# Fitting a helical minibinder to an AbiEi antitoxin

A surface built largely from loops poses a mixed chemical problem. Its carboxylates and exposed backbone groups are already well served by water, so a binder that covers them must supply replacement partners while also fitting the nonpolar side chains between them. Here such a surface belongs to a bacterial transcriptional regulator, the AbiEi antitoxin of a type IV toxin–antitoxin system, and the binder is a 67-residue minibinder. All structures and binding changes below are computed predictions, not measurements.

Target sequence: MRSLPVTFSYSQALEAGLTRWRLYRLRDQGLIERMGHGLYRRHDAEAADIDLVELAHRAPPATLCLTSALARHGLTDEIPSRIDVALPRGRHRPATAAPVAWHAFDPATFEVGRAELPLDPETSIGLYGPERSIIDALRLRHREGPELAYPALRRWLRRDGAAPAKLLAMARYFPQAERPLREALEILL

Starting binder: RKTKREKELEKYGRIFDRFQRQFKYLFNVFANSRNGKPSKKFLEQFRKLTKRFRKFLKKMLEFLKEN

In silico complex, binder last:
């Protein structure tokens, strides 16, 4: 236990000298919490969003996107029933206890607009900024529906310090977003 | 074949399950605390979760009123 991180796998527990039986006993005593298959968290860990902690552990490049990112930025009132998570196309999608909607994004632009969201002192997950999230919603509107992108864009434009040039610059990385963005700006401005 | 209403109800069910999982975790953190007092981090997470849950309940109530 003392050599284990706050969130740890079954394999890490075995490497630290715990038996399966002792791991069960610690769980039953409330000293650890089972986060999902083969993943545990110490009871003395600070409170955190356990779905996001699991995702960060199981899929290190995991990045909140689309509705989930927009909601976190206050740009939509939609409440996602699944966590929208991007991975670089070709990366393995792990099984999770957290309810996830996986999105395969182009590796060449995966890092554009990506930041880190701290979850606890040991754990962070990726989060796309407001501009990247709007551009993603625009370029994927045929799959995600136009109801995601345009209300989010409208709300973003009404914020203090909003500069359409930031969105246009972001759109240069994503050609399918350029025309719908320009058309929407002509209507909304 | 599922109606638009049935699909929306299933969505609300999944959102409720997400909240239930998160609240259960926070309750376990509090129940296992050594001091019997909630930490600052617990209170921050609990406040954020209840704010999101209140928003969810408002949306669900609007849906029920319209259907």
């Amino acid at each position: 236990m003392r050599s284990l991180p706050v969130t740890f796998s079954y394999s890490q527990a075995l490497e630290a000298g715990l038996t399966r039986w002792r791991l069960y006993r610690l769980r039953d005593q409330g000293l650890i919490e089972r986060m999902g298959h083969g993943l545990y968290r110490r009871h003395d860990a600070e409170a955190a969003d356990i779905d996001l902690v699991e995702l960060a552990h199981r899929a290190p490049p995991a990045t909140l996107c689309l509705t989930s990112a927009l909601a976190r930025h206050g740009l939509t009132d939609e409440i996602p029933s699944r966590i929208d998570v991007a991975l670089p196309r070709g990366r393995h999608r792990p099984a999770t206890a957290a309810p996830v909607a996986w999105h395969a994004f182009d590796p060449a632009t995966f890092e554009v607009g990506r930041a880190e969201l701290p979850l606890d002192p040991e754990t962070s997950i990726g989060l796309y900024g407001p501009e990247r999230s709007i551009i993603d919603a625009l370029r994927l509107r045929h799959r995600e529906g136009p109801e995601l992108a345009y209300p989010a864009l409208r709300r973003w434009l009404r914020r203090d310090g909003a500069a359409p040039a930031k969105l246009l610059a972001m759109a240069r990385y994503f050609p399918q977003a350029e025309r719908p963005l320009r058309e929407a700006l002509e209507i909304l401005l | 074949r599922k109606t638009k209403r049935e699909k929306e109800l299933e969505k609300y069910g999944r959102i409720f399950d997400r909240f239930q999982r998160q609240f259960k975790y926070l309750f376990n953190v509090f129940a296992n605390s050594r001091n019997g007092k909630p930490s600052k981090k617990f209170l921050e997470q609990f406040r954020k979760l209840t704010k999101r849950f209140r928003k969810f309940l408002k949306k669900m109530l609007e849906f029920l009123k319209e259907n």

Both binder helices reach the target, whose site includes loops at Glu46–Asp49 and Thr76–Arg82. Each design is made from, and compared with, the template, meaning the best design so far. Mutations always refer to the binder.

## Phe56→Tyr

Predicted binding by the Phe56→Tyr design resembles that of the template. Phe56, on helix 2, rests against target Ile79, whereas tyrosine only grazes it. The added hydroxyl finds no evident partner, and phenylalanine stays.

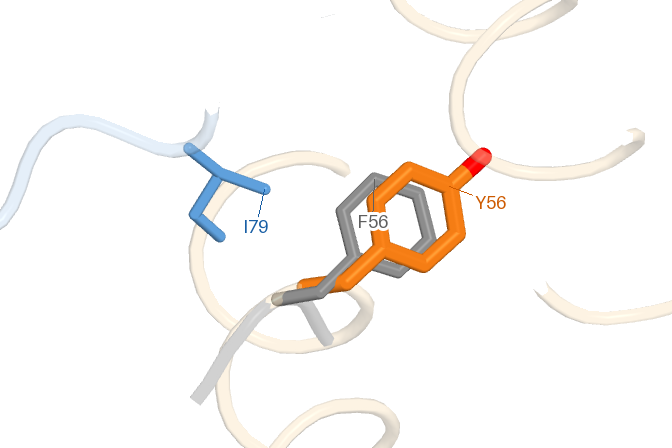
Phe56→Tyr beside target Ile79, with the old side chain in gray, the new one in orange and the target in blue. Here and below, any dashes link polar atoms that lie close in one sampled model; the text follows the consensus of the predictions, so the two can differ.

## Lys11→Val/Tyr25→Phe/Phe56→Ser

With Lys11→Val/Tyr25→Phe/Phe56→Ser, the binder is expected to hold the target far less avidly. On helix 1 of the template, Lys11 forms a salt bridge with target Glu78, and Tyr25 hydrogen-bonds to target Arg41 while lying against it and Ile50. The mutations remove that charge and hydroxyl, along with the ring that meets target Ile79. The new binder cannot be placed reliably, so its contacts are unknown and no single mutation can be blamed. None is kept.

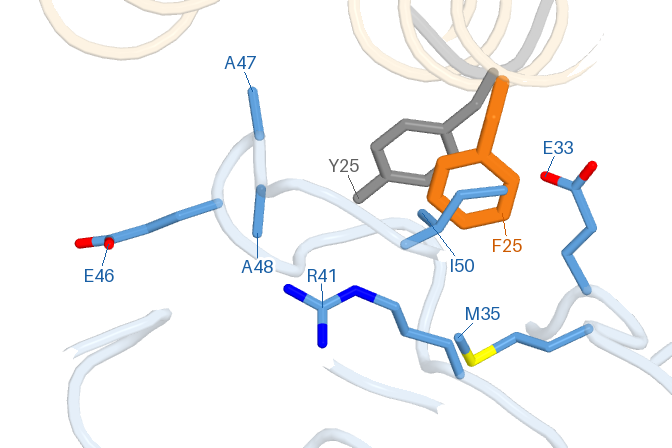
Tyr25→Phe among target residues including Arg41, Ala47 and Ile50.

## Lys41→Ser

Lys41→Ser counts as a winner for predicted binding. Lys41, on helix 2, lies against target Glu46. Serine preserves that contact, also meets target Ala47 and hydrogen-bonds to its backbone. A short hydroxyl side chain probably suits this loop because it can pair with the main chain at close range, with little flexibility to lose. This design becomes the template.

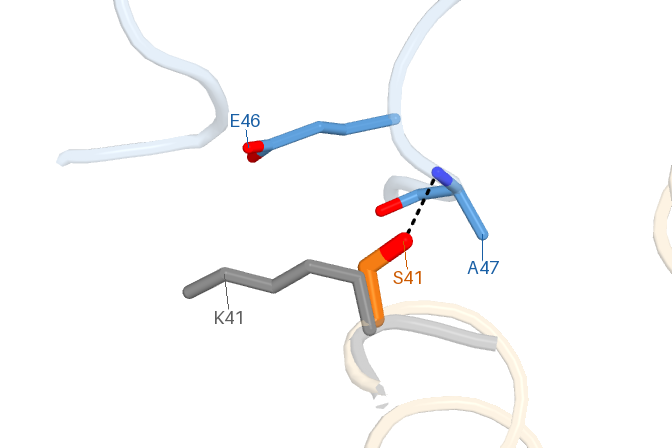
Lys41→Ser beside target Glu46 and Ala47.

## Arg21→Lys

In silico, Arg21→Lys should raise affinity for the target. Either residue at this helix 1 position forms a salt bridge with target Asp51, but lysine also nestles against Ile50 and Asp51. Next door, binder Gln22 exchanges its hydrogen bonds to target Asp49 and Asp51 for bonds to the backbone of Ala48 and Ile50. The slimmer cation may let this stretch of helix fit more closely. The template now carries both Lys21 and Ser41.

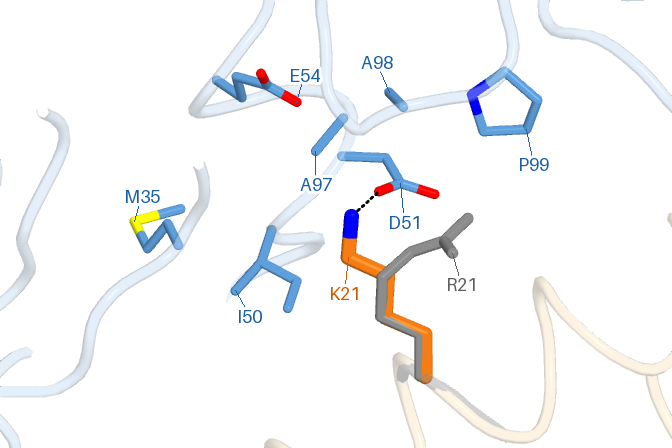
Arg21→Lys among target residues including Ile50 and Asp51.

## Leu49→Phe

Computed binding by the Leu49→Phe design is on a par with the template's. Neither side chain at this helix 2 position makes lasting contact with the target, so the larger hydrophobic group appears to add nothing to the interface. Leucine remains.

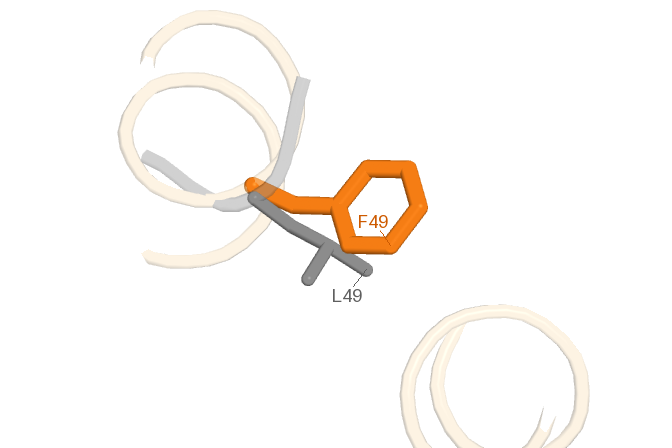
Leu49→Phe, with no target residue near enough to show.

## Gln45→Glu/Arg52→Leu/Met60→Phe

With Gln45→Glu/Arg52→Leu/Met60→Phe, the binder is predicted to bind more avidly. All three lie on helix 2. Glu45 sits against target Ala47 and Ala48 just as glutamine does. Leu52 brushes target Ile79, where arginine has no persistent contact, and position 60 stays out of the interface. Meanwhile, target Ile79 gains contact with binder Lys55 and loses it with Phe56.

Helix 2 may settle differently against the loop, but these modest changes do not clearly explain the gain, and credit cannot be divided. All three mutations enter the template.

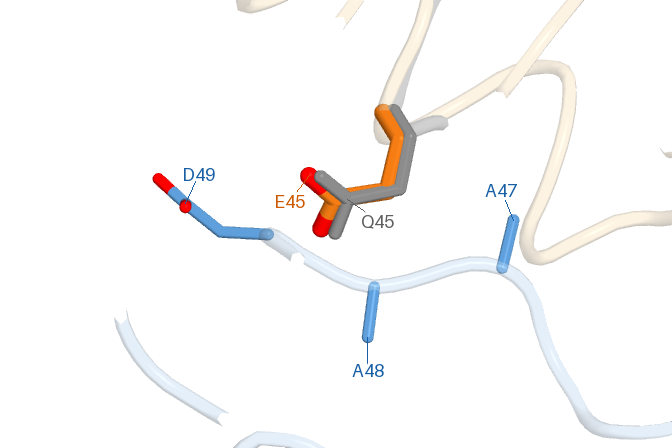
Gln45→Glu beside target Ala47, Ala48 and Asp49.

## Asn32→Ala

Asn32→Ala rates as neutral for modelled binding. In the template, Asn32 on helix 1 touches target Gly30. Alanine meets target His43 instead, and binder Lys59 gains contact with target Asp77. The amide seems dispensable, but removing it brings no advantage, so the template stands.

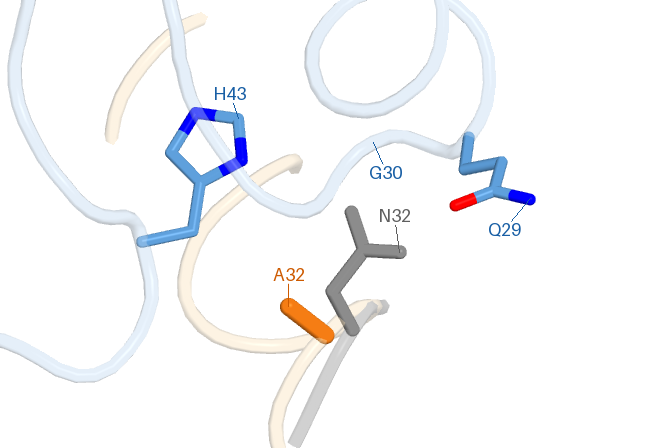
Asn32→Ala near target Gln29, Gly30 and His43.

## Asn28→Gly

By calculation, Asn28→Gly should leave affinity about where it is. Asn28, on helix 1, only skims target Glu33 and His43, and glycine retains a faint contact with His43. Glycine generally weakens a helix, but no cost is apparent in this design. The mutation is not adopted.

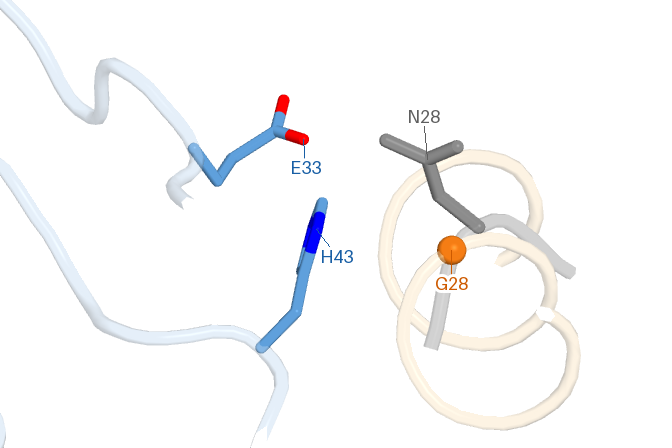
Asn28→Gly near target Glu33 and His43.

## Asn32→Gln

Predicted binding by the Asn32→Gln design roughly matches that of the template. Longer by a methylene group, glutamine keeps the contact with target Gly30 and extends to His43. As with alanine, altering the contacts at this edge of the site seems to matter little. Asparagine is retained.

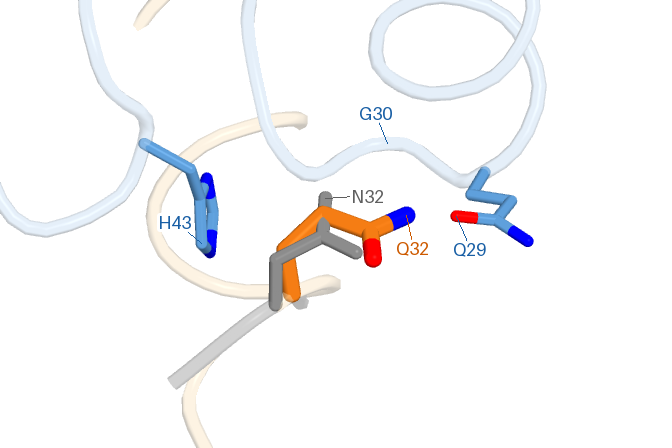
Asn32→Gln near target Gln29, Gly30 and His43.

## Asn28→Gly/Asn32→Gln/Leu49→Phe

With Asn28→Gly/Asn32→Gln/Leu49→Phe, the binder is expected to bind far less avidly. It shifts on the target. Gln32 leaves the Gly30 region to lie along target Glu46 and Ala47, hydrogen-bonding to the backbone of Ala45 and Ala47. Gly28 grazes target Ala47, and Phe49 still has no steady partner.

Binder Phe19 and Tyr25 gain contacts with target Ile79 and Ala48, respectively. However, binder Arg18 loses its packing with target Pro99, Lys21 its packing with Ile50, and Gln22 its bond to the Ala48 backbone. Individually neutral mutations thus need not be neutral together, perhaps because they jointly alter the shape of the helical pair. The template is unchanged.

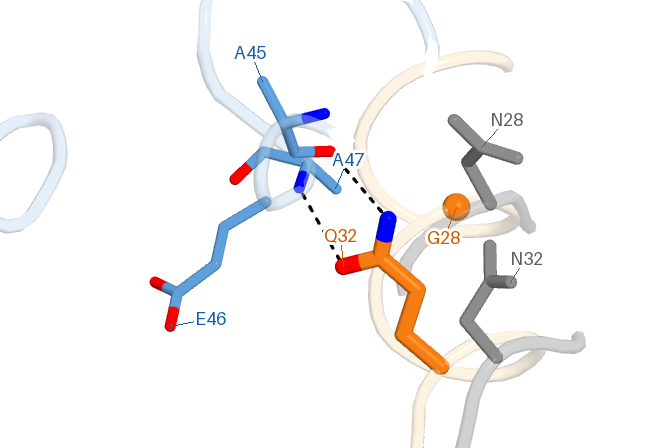
Asn32→Gln and Asn28→Gly near target Ala45, Glu46 and Ala47, with the old binder superimposed on the new pose.

## Arg14→Val/Tyr25→Gln/Asn32→Thr

Arg14→Val/Tyr25→Gln/Asn32→Thr is a heavy loser for predicted binding. On helix 1, Val14 touches target Ser81 and Pro99 and removes a positive charge close to target Arg82, but gives up arginine's hydrogen bond to Ser81. Gln25 still meets target Ile50, yet lacks tyrosine's bond to Arg41 and its packing with Arg41 and Ala47. Thr32 trades target Gly30 for a glancing contact with His43.

Binder Gln22 also loses its backbone bonds and turns to target Asp49. The lost hydrogen bonds and aromatic surface plausibly contribute, although their effects cannot be separated. The design is set aside.

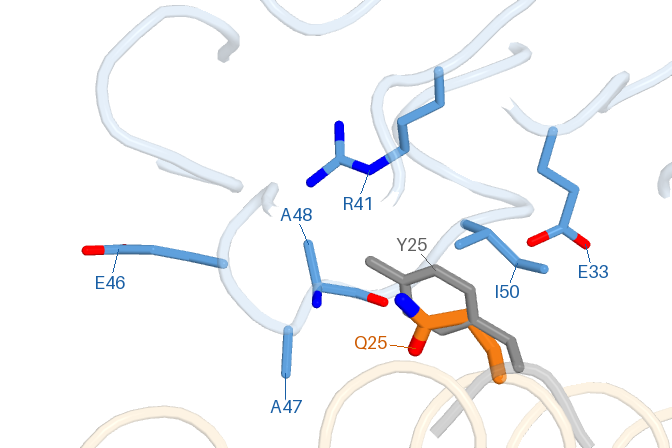
Tyr25→Gln among target residues including Arg41, Ala47 and Ile50.

## Lys24→Arg

In silico, Lys24→Arg should not appreciably alter affinity. The exchange conserves a positive charge on helix 1, and neither residue engages the target consistently. Lysine stays.

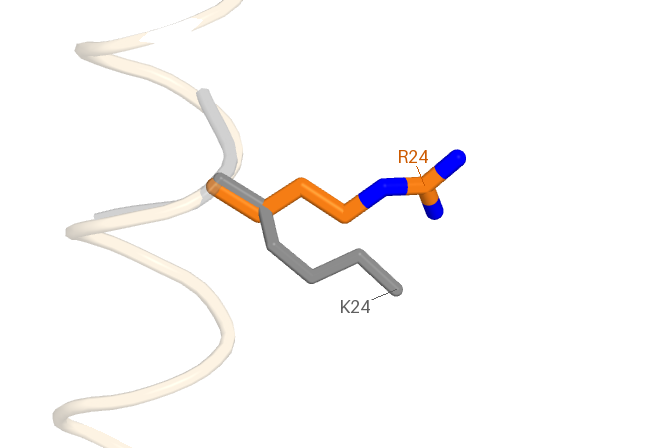
Lys24→Arg, with no target residue in drawing range.

## Phe16→Tyr

Modelled binding by the Phe16→Tyr design resembles the template's. Neither ring at this helix 1 position has a stable target contact, which probably explains why the extra hydroxyl makes little difference. The template keeps phenylalanine.

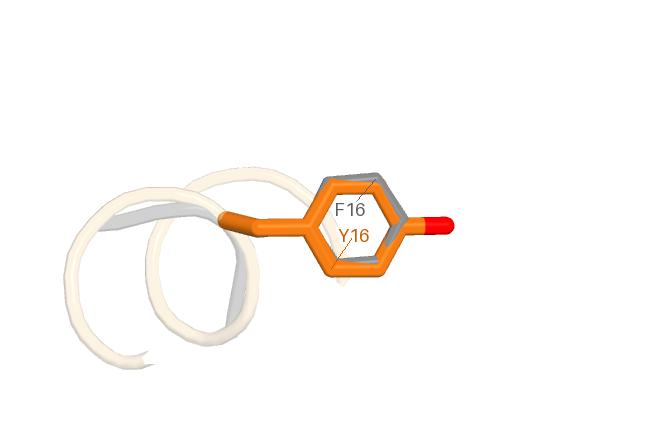
Phe16→Tyr, with no target residue close enough to appear.

## Ile15→Ser/Lys55→Tyr/Lys59→Trp

With Ile15→Ser/Lys55→Tyr/Lys59→Trp, the binder is predicted to bind less avidly. Ile15, on helix 1, fits against target Ile79 and Ser81, whereas serine only skims that loop. On helix 2, Tyr55 maintains packing with target Asp77 and Ile79 but cannot reproduce lysine's salt bridge to Asp77. Trp59 keeps contact with target Ile79 and adds a hydrogen bond to the Asp77 backbone.

Elsewhere, binder Arg18 gains a salt bridge with target Asp51, while binder Lys48 approaches the like-charged target Arg72. The losses in nonpolar packing and charge pairing may outweigh the gains. None of these mutations is carried forward.

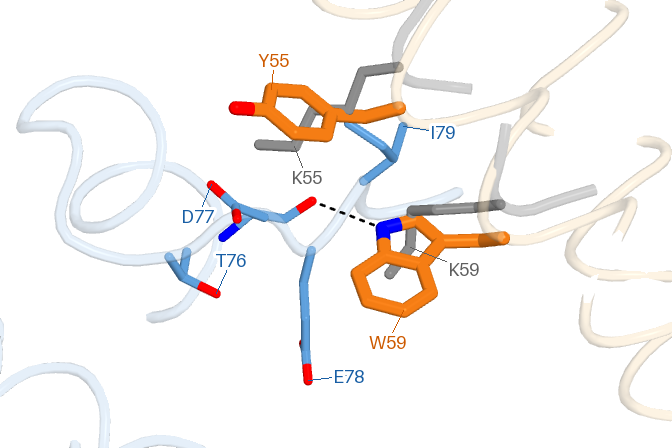
Lys55→Tyr and Lys59→Trp beside target Thr76, Asp77, Glu78 and Ile79.

## Ile15→Glu

Ile15→Glu loses by a wide margin in predicted binding. It puts a carboxylate where isoleucine meets target Ile79 and Ser81, and no dependable arrangement of the complex emerges. A likely reason is the cost of stripping water from a charge beside a hydrophobic side chain, on a loop that already carries Asp77 and Glu78. Because the mutation is made alone, the loss can be assigned to it. Isoleucine remains.

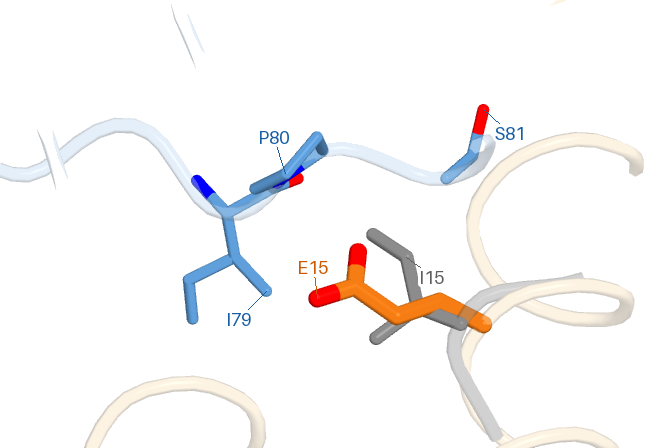
Ile15→Glu superimposed on the template's pose, beside target Ile79, Pro80 and Ser81.

## Arg47→Ser

By calculation, Arg47→Ser should leave affinity essentially unchanged. Neither residue at this helix 2 position holds a contact with the target, so the charge appears unnecessary for recognition. The template stands.

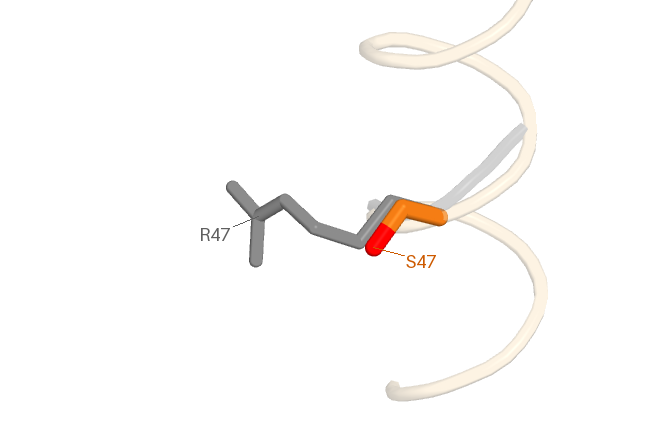
Arg47→Ser, with no target residue near enough to draw.

## Ile15→Gln/Ser41→His/Glu45→Asn

Predicted binding by the Ile15→Gln/Ser41→His/Glu45→Asn design trails far behind the template's. Gln15 still lies against target Ile79 and Ser81 and adds a hydrogen bond to the Ile79 backbone. His41 bonds to target Glu46 but loses serine's contacts with Ala47. Asn45 bonds to the target Ala47 backbone but no longer covers Ala48.

Binder Arg18 gains a salt bridge with target Asp51, and binder Gln22 bonds to target Asp49 and Asp51 while releasing the Ala48 backbone. The contacts alone do not explain so large a loss, though new polar bonds may fail to repay the cost of displacing water. The design is not kept.

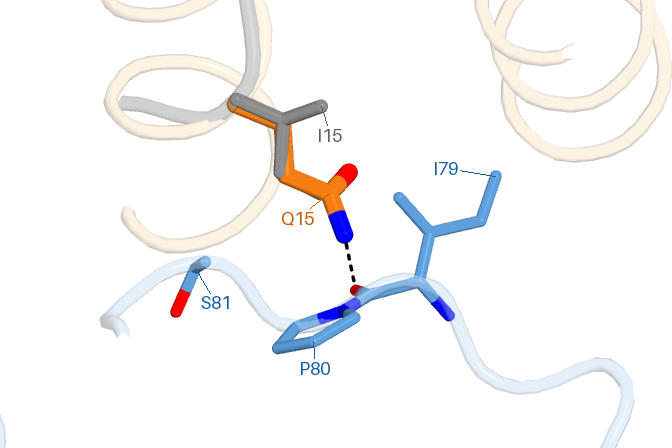
Ile15→Gln beside target Ile79, Pro80 and Ser81.

## Arg21→Lys/Lys41→Ser/Gln45→Glu/Arg52→Leu/Met60→Phe

The best design overall carries these five mutations. Its predicted binding far surpasses that of the starting binder, and its interface is modelled with confidence.

Final binder: RKTKREKELEKYGRIFDRFQKQFKYLFNVFANSRNGKPSKSFLEEFRKLTKLFRKFLKKFLEFLKEN

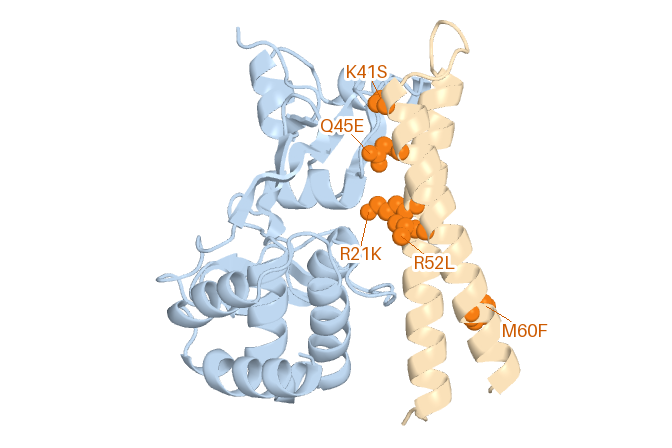
The final complex, with the target in pale blue, the binder in pale orange and side chains that differ from the start as orange spheres.

At the target loop around Ile79, the predictions favor a hydrophobic side chain with long cationic neighbors. Binder Ile15 supplies the nonpolar surface, Arg14 hydrogen-bonds to target Ser81, and Arg18 bonds to the target Pro80 backbone. From helix 2, Lys55 and Lys59 lie against target Ile79, with Lys55 also pairing with Asp77.

Along target Glu46–Asp51, they favor a close fit and bonds to the backbone. That means lysine over arginine at binder position 21, opposite target Asp51, with the Gln22 amide and the small Ser41 hydroxyl engaging the main chain. Binder Tyr25 offers a ring to target Ala47 and Ile50 and a hydrogen bond to Arg41. Support for binder Arg14, Tyr25, Lys55 and Lys59 comes from contacts and combined mutations, and for Arg18 and Gln22 from contacts alone. Glu45, Leu52 and Phe60 are favored as a set.

Single changes at binder positions 16, 24, 28, 32, 47 and 49 offer little. The predictions argue against a negative charge at position 15, against combinations that replace Ile15 or Tyr25, and against assuming that mutations tolerated separately will be tolerated together.